A phenylalanine on an extended loop marked this site on the tail terminator from Kibdelosporangium. Two prolines, an isoleucine and a valine continued the nonpolar surface along the loop, while neighboring strands offered a mixture of charged and hydrophobic side chains.

The target sequence was: MVTQWPVVVMPDPTQLLIDLLSAHPQLPARLSGKVSSELPPDFPEGLPRLQVRAVPGAGARPVKIRVGQTAFDLNSYAVTVDEAEHNGRIVAAIVQSLVGKSTANGGIVDVEVTEPFPIPDVTTAERWVIPAIIAYRPI

The starting design, a helical minibinder of 84 residues, was: HREHERERERREKLRGLVRGLMEELAHYYSYGLSLEEGKELLSKAKKLAEENGVDVSDVKVEEVVESRELMYEFLGILRDMVRQ

In silico complex, binder last:
Amino acid sequence: MVTQWPVVVMPDPTQLLIDLLSAHPQLPARLSGKVSSELPPDFPEGLPRLQVRAVPGAGARPVKIRVGQTAFDLNSYAVTVDEAEHNGRIVAAIVQSLVGKSTANGGIVDVEVTEPFPIPDVTTAERWVIPAIIAYRPI
Amino acid sequence: HREHERERERREKLRGLVRGLMEELAHYYSYGLSLEEGKELLSKAKKLAEENGVDVSDVKVEEVVESRELMYEFLGILRDMVRQ
Repeated sequence: MVTQWPVVVMPDPTQLLIDLLSAHPQLPARLSGKVSSELPPDFPEGLPRLQVRAVPGAGARPVKIRVGQTAFDLNSYAVTVDEAEHNGRIVAAIVQSLVGKSTANGGIVDVEVTEPFPIPDVTTAERWVIPAIIAYRPI
Repeated sequence: HREHERERERREKLRGLVRGLMEELAHYYSYGLSLEEGKELLSKAKKLAEENGVDVSDVKVEEVVESRELMYEFLGILRDMVRQ
């Protein structure tokens, strides 16, 4: 038998980030259970909320075997602009702290976070965007 | 009535278009895409506002694309346009 051809399945970087953010002890309490990739159909109900959105075309392909890289816009939504910004700045700090952290599905190798900024949403929700590029690996 | 239903559908379509433009602009601000692409998106947004009766004649795309304050104000106008 020719050697097996094992493949390395890269983790879902969106779910990896959601899991690490959701488990972080400094995640604002009002965001508990409210970190997701999709907004609920009743949005903007249930604020505050954090959306983890992968940005196609901005992320790089894996640079090396077993290292992936994906760009995200993390959307901090809240009733007030002050809460959206406050939560956003905490989330930015949490993302910066994730280097070397892992779940059962994968680990964070490196992060690049830029200054959060406001972008209005079409609903009544206030939004602050946290741009983050995540380098990640399988376990 | 059909007329009210058509108006609701038109408003929902407009809201979707504005949402799409806002998301594309967030992407450009996040990752520093070309200035010309940003201007093109803002020109589309300005035209959309004009087509819907909003006076944005004093909005200068060249100034807005480089100012987060002016951008936030302009996008607030679009939000107000599609709000209920």

Every structure and binding outcome described here was computed, and none was measured. In the starting model, the binder's first helix reached both the loop and the strands, and its fourth helix lay against the loop. Each candidate was built on the working design, meaning the best so far, and compared with it. All replacements were in the binder.

The first candidate, Val82Ala, shortened a fourth-helix side chain that rested against target Val122. The predicted verdict on binding was steady, and the working design stayed as it was. Alanine made no lasting target contact, which suggested that this valine's contribution was dispensable.

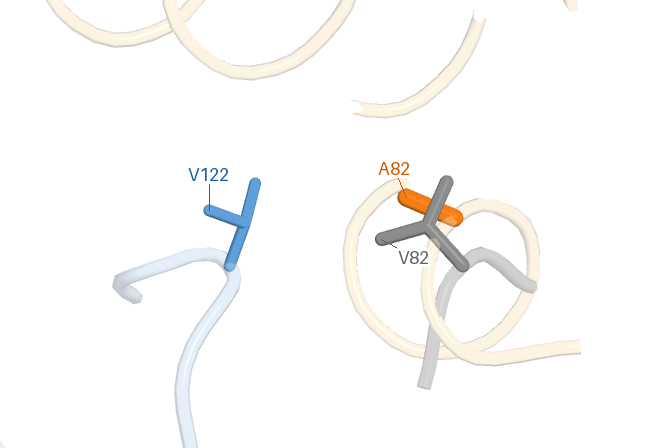
Val82Ala is shown beside target Val122, with the old side chain gray, the new one orange and the target blue. Throughout, dashed lines are the polar contacts of just the one model drawn; only those that persist from model to model count as bonds in the text.

Val18Tyr enlarged a first-helix residue that also touched target Val122. What it did to predicted binding was weaken it. The complex could not be modelled with confidence, so crowding by the much larger ring was only a possible explanation.

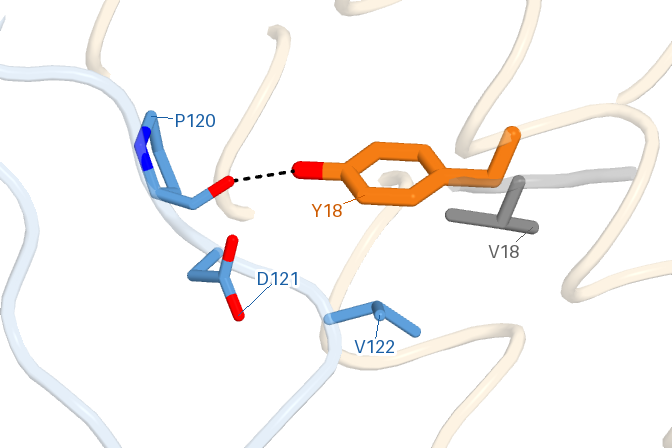
Val18Tyr is shown with target Pro120, Asp121 and Val122.

Leu35Glu/Gly76Ser changed a second-helix leucine with no stable target contact and a fourth-helix glycine that grazed target Pro120. Placed in the working design, the pair seemed favorable to computed binding, and both were carried forward. Glu35 still made no stable contact, and Ser76 only grazed the same proline. Serine may have steadied the helix, or glutamate may have suited solvent better, but neither could be credited alone.

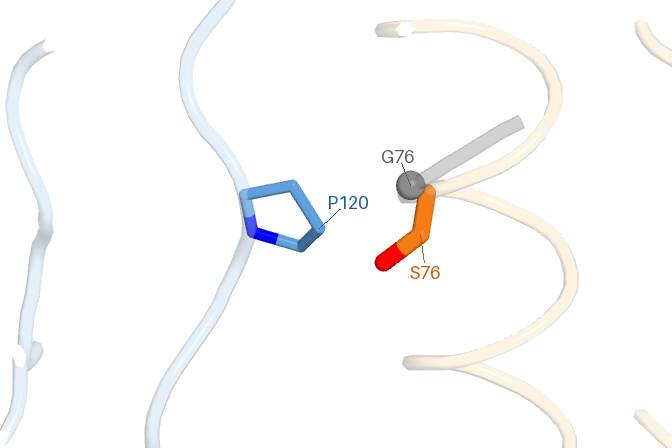
Gly76Ser is shown beside target Pro120.

Arg19Leu replaced a first-helix arginine lying against target Val122. The likely effect, as modelled, was weaker binding. Leucine still touched that valine, but binder Val18 and Met22 no longer did, so a more hydrophobic side chain had apparently disturbed the fit of its neighbors.

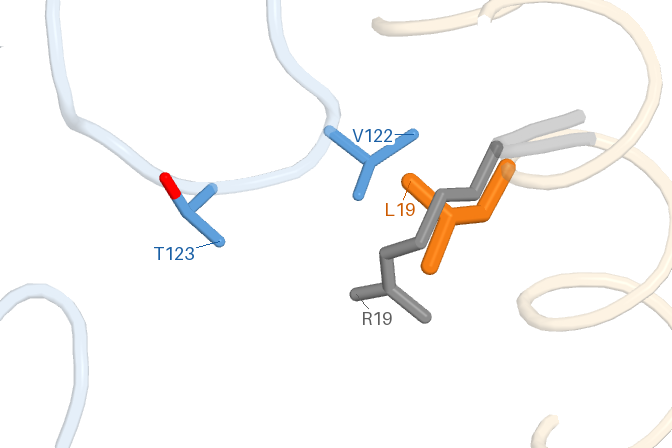
Arg19Leu is shown with target Val122 and Thr123.

Leu75Ile moved the branch point of a fourth-helix side chain nestled against target Ile119 and Pro120. There was reason to expect much weaker binding. No reliable arrangement of the complex emerged. Isoleucine branches closer to the backbone than leucine, and that shape may have suited this helical position poorly.

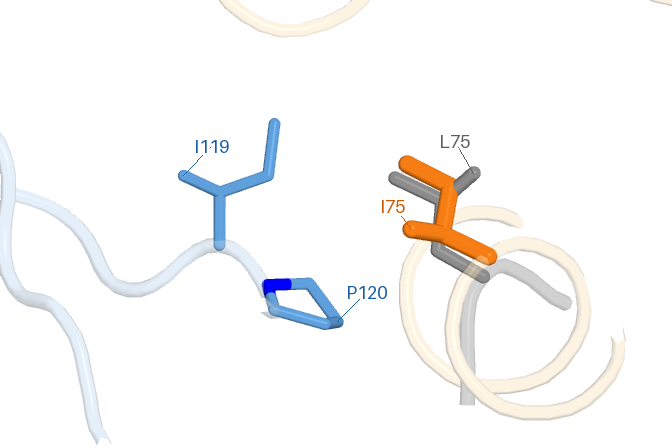
Leu75Ile is shown with target Ile119 and Pro120.

Glu23Arg reversed the charge of a first-helix residue that formed a salt bridge with target Arg127 while sitting near target Asp121. The prediction was that it hurt binding. The new arginine lay close to target Arg53, and contacts from binder Met22 to target Asp121 and binder Tyr31 to target Phe72 disappeared. Trading attraction for repulsion was the probable cost.

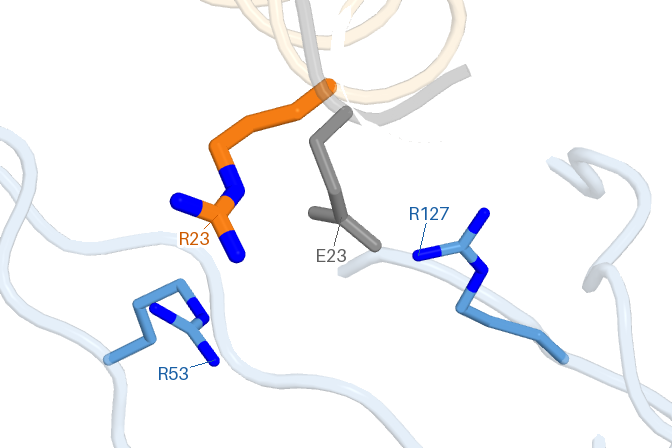
Glu23Arg is shown with target Arg53 and Arg127.

Ser30Leu replaced a first-helix serine that hydrogen-bonded to target Asp73 and touched target Pro131. The computed verdict was that binding worsened. Leucine leaned on target Phe117 instead. Binder Tyr31 lost its packing with target Phe72 and its hydrogen bond to target Ala132, and binder Val18 parted from target Val122. The position seemed to suit a small polar group.

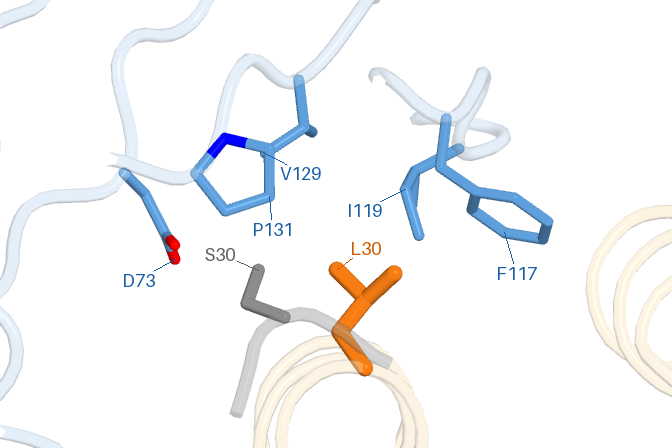
Ser30Leu is shown with target Asp73, Phe117 and Pro131.

Arg68Ser/Tyr72Arg altered two fourth-helix residues: the arginine touched target Phe117, and the tyrosine covered target Pro118, Ile119 and Pro120. What the pair did to predicted binding was weaken it greatly. The binder's placement became uncertain. Lost packing along the loop was a plausible cause, though the blame could not be divided between the replacements.

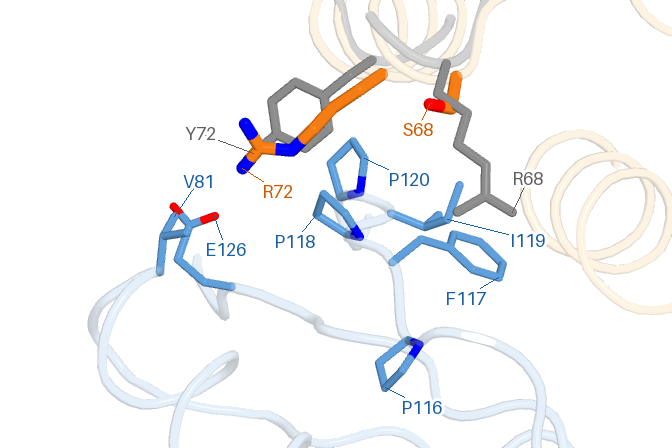
Arg68Ser/Tyr72Arg is shown with target Phe117, Pro118, Ile119 and Pro120.

His27Asp put an acid on the first helix where histidine had met target Val55 and Ala58. In the working design it appeared favorable to modelled binding, and it was kept. Aspartate retained the valine contact and formed a salt bridge with target Arg53. That attraction presumably outweighed the nearby like charge of target Asp73.

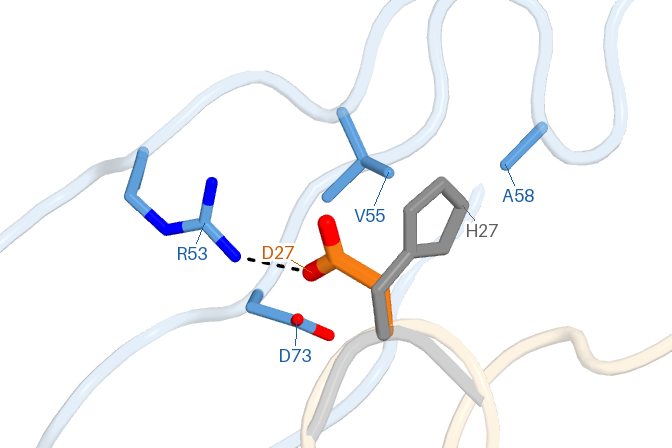
His27Asp is shown with target Arg53, Val55, Ala58 and Asp73.

Tyr72Lys exchanged the ring spanning target Pro118, Ile119 and Pro120 for a flexible, charged chain. The expected effect was far weaker binding. Lysine merely brushed target Pro118, although binder Ala26 gained a contact with target Ile119. Aromatic rings stack well against prolines, and lysine probably could not supply that broad face.

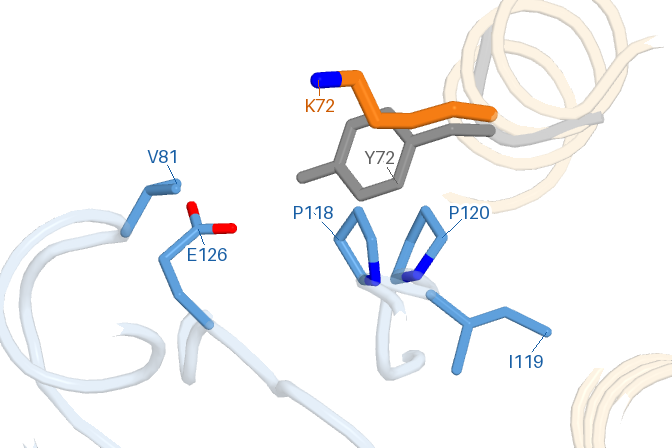
Tyr72Lys is shown with target Pro118, Ile119 and Pro120.

Tyr31Val shortened a first-helix residue that lay among target Val55, Ala58, Ala71, Phe72, Pro131 and Ile133 and hydrogen-bonded to the backbone of target Phe72 and Ala132. There was reason to expect weaker binding. Valine reached only target Val55 and Ala58, apparently being too short to fill the pocket and lacking a hydroxyl for the backbone.

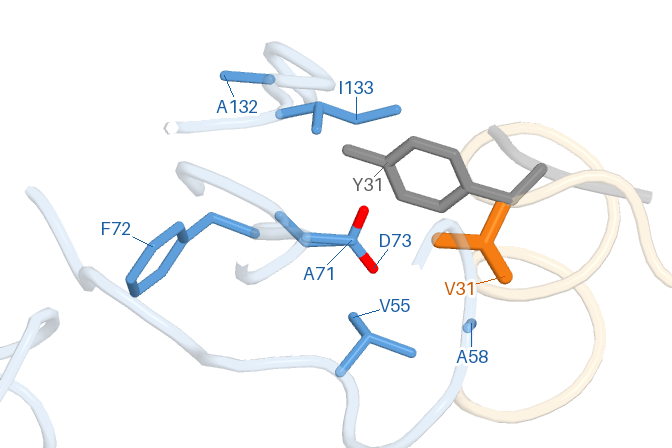
Tyr31Val is shown with target Val55, Ala58, Phe72 and Ala132.

Arg79Ile replaced a fourth-helix arginine that ran along target Pro120 and Asp121. By the computed assessment, it seemed to hurt binding. Isoleucine touched target Asp121 and Val122 instead. Binder Arg83 gained a hydrogen bond to that aspartate's backbone, while binder Met22 lost contact with the residue. The rearrangement may not have repaid the loss of the proline contact.

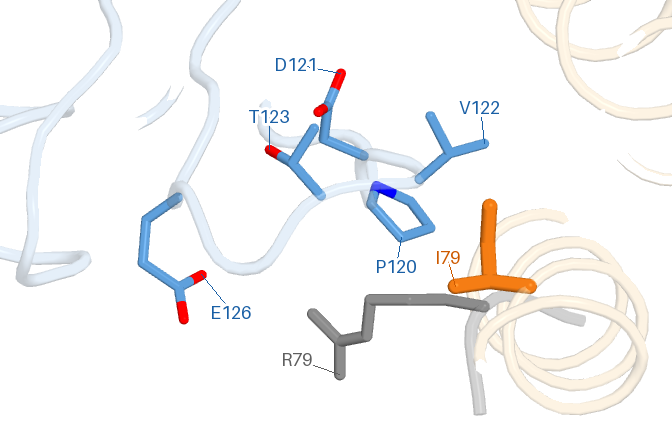
Arg79Ile is shown with target Pro120, Asp121 and Val122.

Tyr31Leu put leucine in the pocket where tyrosine bonded to the backbone of target Phe72 and Ala132. The predicted verdict was that binding worsened sharply. Like valine, leucine met only target Val55 and Ala58, suggesting that hydrophobicity alone was insufficient. The contacts did not explain why it fared worse than valine.

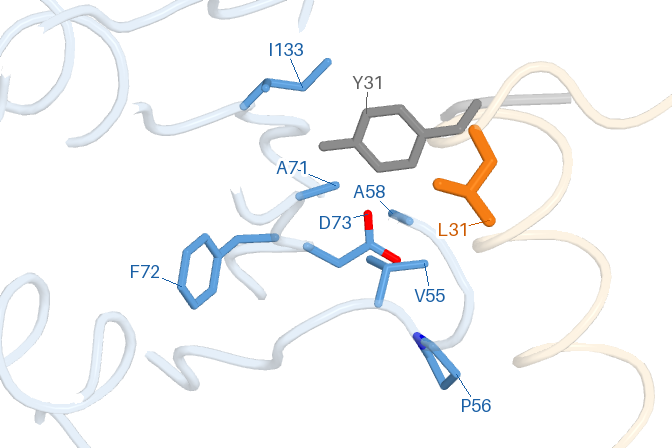
Tyr31Leu is shown with target Val55, Ala58, Phe72 and Ile133.

Leu75Ile was tried again, now with binder Asp27 present and the leucine still against target Ile119 and Pro120. What it did to modelled binding was again to weaken it greatly. This time isoleucine kept both contacts, binder Arg19 gained a salt bridge with target Asp121, and binder Arg79 reached target Val122. These contacts did not account for the decline, although a poorer side-chain shape remained possible.

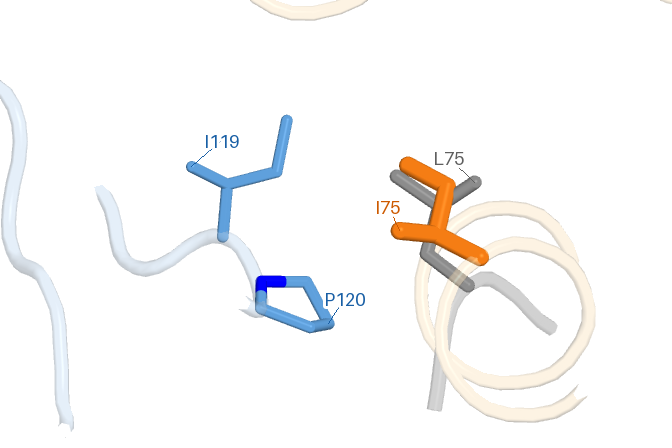
Leu75Ile is shown beside target Ile119 and Pro120.

Tyr31Glu introduced a charge where the ring had sat among nonpolar residues such as target Val55, Pro131 and Ile133. In the working design, it seemed highly unfavorable to predicted binding. Glutamate only skimmed target Ala58, and binder Ser30 lost contact with target Pro131. A carboxylate is costly to bury, which probably kept it out of the pocket.

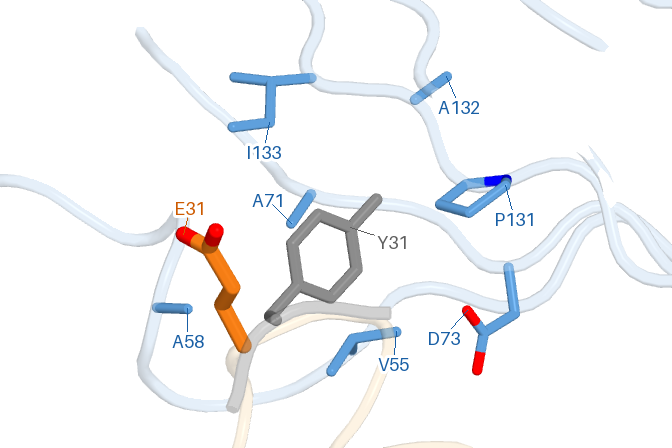
Tyr31Glu is shown with target Ala58, Asp73, Pro131 and Ile133.

Ser34Pro changed a binder loop residue that had no persistent contact with the target. The predicted effect was much stronger binding, and the replacement joined the working design. Proline made no persistent contact either, so the interface offered no direct explanation. Its ring restricts the backbone and may have held the loop after the first helix in a shape suited to binding.

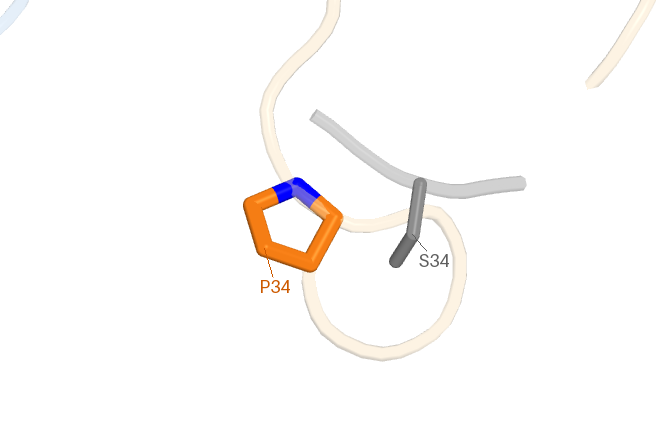
Ser34Pro is shown with no target residue near enough to draw.

Tyr31Gln placed a neutral amide where tyrosine filled the pocket and bonded to the backbone of target Phe72 and Ala132. There was reason to expect weaker binding. Glutamine touched target Val55, Ala58 and Ala71 and hydrogen-bonded to target Asp73 and the backbone of target Phe72. It missed target Pro131, Ala132 and Ile133, so it seemed to reproduce only part of tyrosine's role.

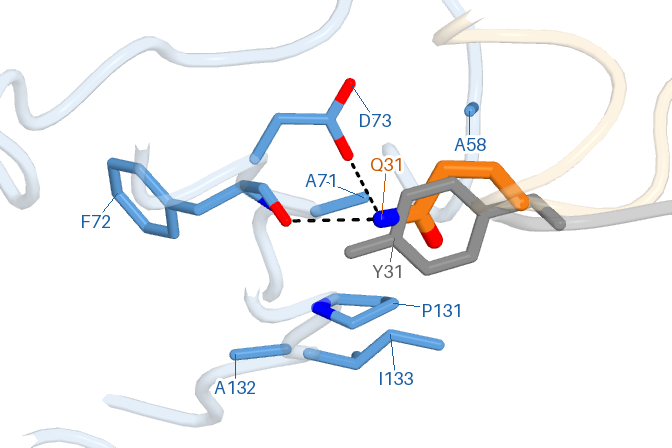
Tyr31Gln is shown with target Ala71, Phe72, Asp73 and Ala132.

Ser30Glu/Tyr72Arg replaced both the serine that bonded to target Asp73 and touched target Phe117 and Pro131, and the tyrosine over target Pro118 through Pro120. The prediction was that the pair hurt binding severely. No dependable model of the complex resulted. Repulsion between glutamate and target Asp73 and loss of the aromatic face were both plausible, but could not be separated.

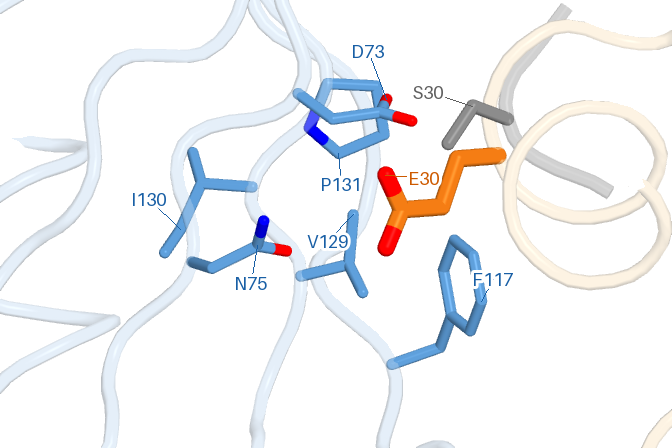
Ser30Glu is shown laid onto the earlier design's pose, with target Asp73, Phe117 and Pro131.

Arg68Pro replaced a fourth-helix arginine that hydrogen-bonded to the backbone of target Glu115 and rested on target Phe117. The computed verdict was much worse binding. Proline held no stable target contact, and binder Met71 came away from target Phe117 and Ile119. Losing arginine's reach, perhaps together with a change in the helix, probably loosened this edge of the interface.

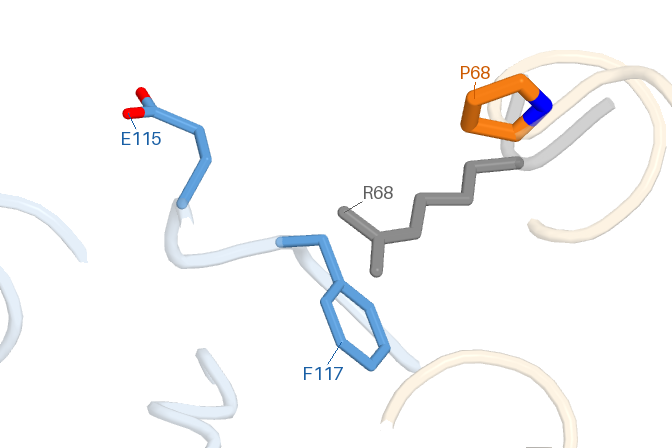
Arg68Pro is shown with target Glu115 and Phe117.

The best design overall carried His27Asp/Ser34Pro/Leu35Glu/Gly76Ser. It was predicted to bind far better than the starting design, and its interface was modelled with confidence.

Its sequence was: HREHERERERREKLRGLVRGLMEELADYYSYGLPEEEGKELLSKAKKLAEENGVDVSDVKVEEVVESRELMYEFLSILRDMVRQ

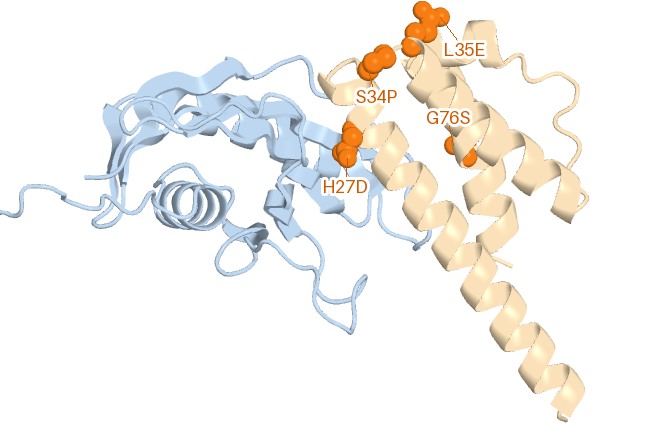
The final complex is shown with the target pale blue, the binder pale orange and the side chains that differ from the start as orange spheres.

The predictions favored a binder anchored by two tyrosines. Binder Tyr31 combined a ring for the hydrophobic pocket with a hydroxyl for the target backbone, and no aliphatic, acidic or amide substitute tried matched it. Binder Tyr72 covered target Pro118 through Pro120, helped by Leu75, where leucine was strongly preferred to isoleucine. Long arginines at binder positions 19, 68 and 79 and a compact valine at 18 also suited the target loop, whereas binder Val82 tolerated trimming.

Facing the strands, the predictions favored acids at binder positions 23 and 27 for target Arg53 and Arg127, and a small hydrogen-bonding residue at binder position 30 for target Asp73. With little or no direct contact, binder Pro34 and the Glu35/Ser76 pair were favored as well. The binder changes to avoid, as modelled, were positive charge at 23, bulk at 18 or 30, isoleucine at 75 or 79, leucine at 19, proline at 68, and the loss of either anchoring tyrosine.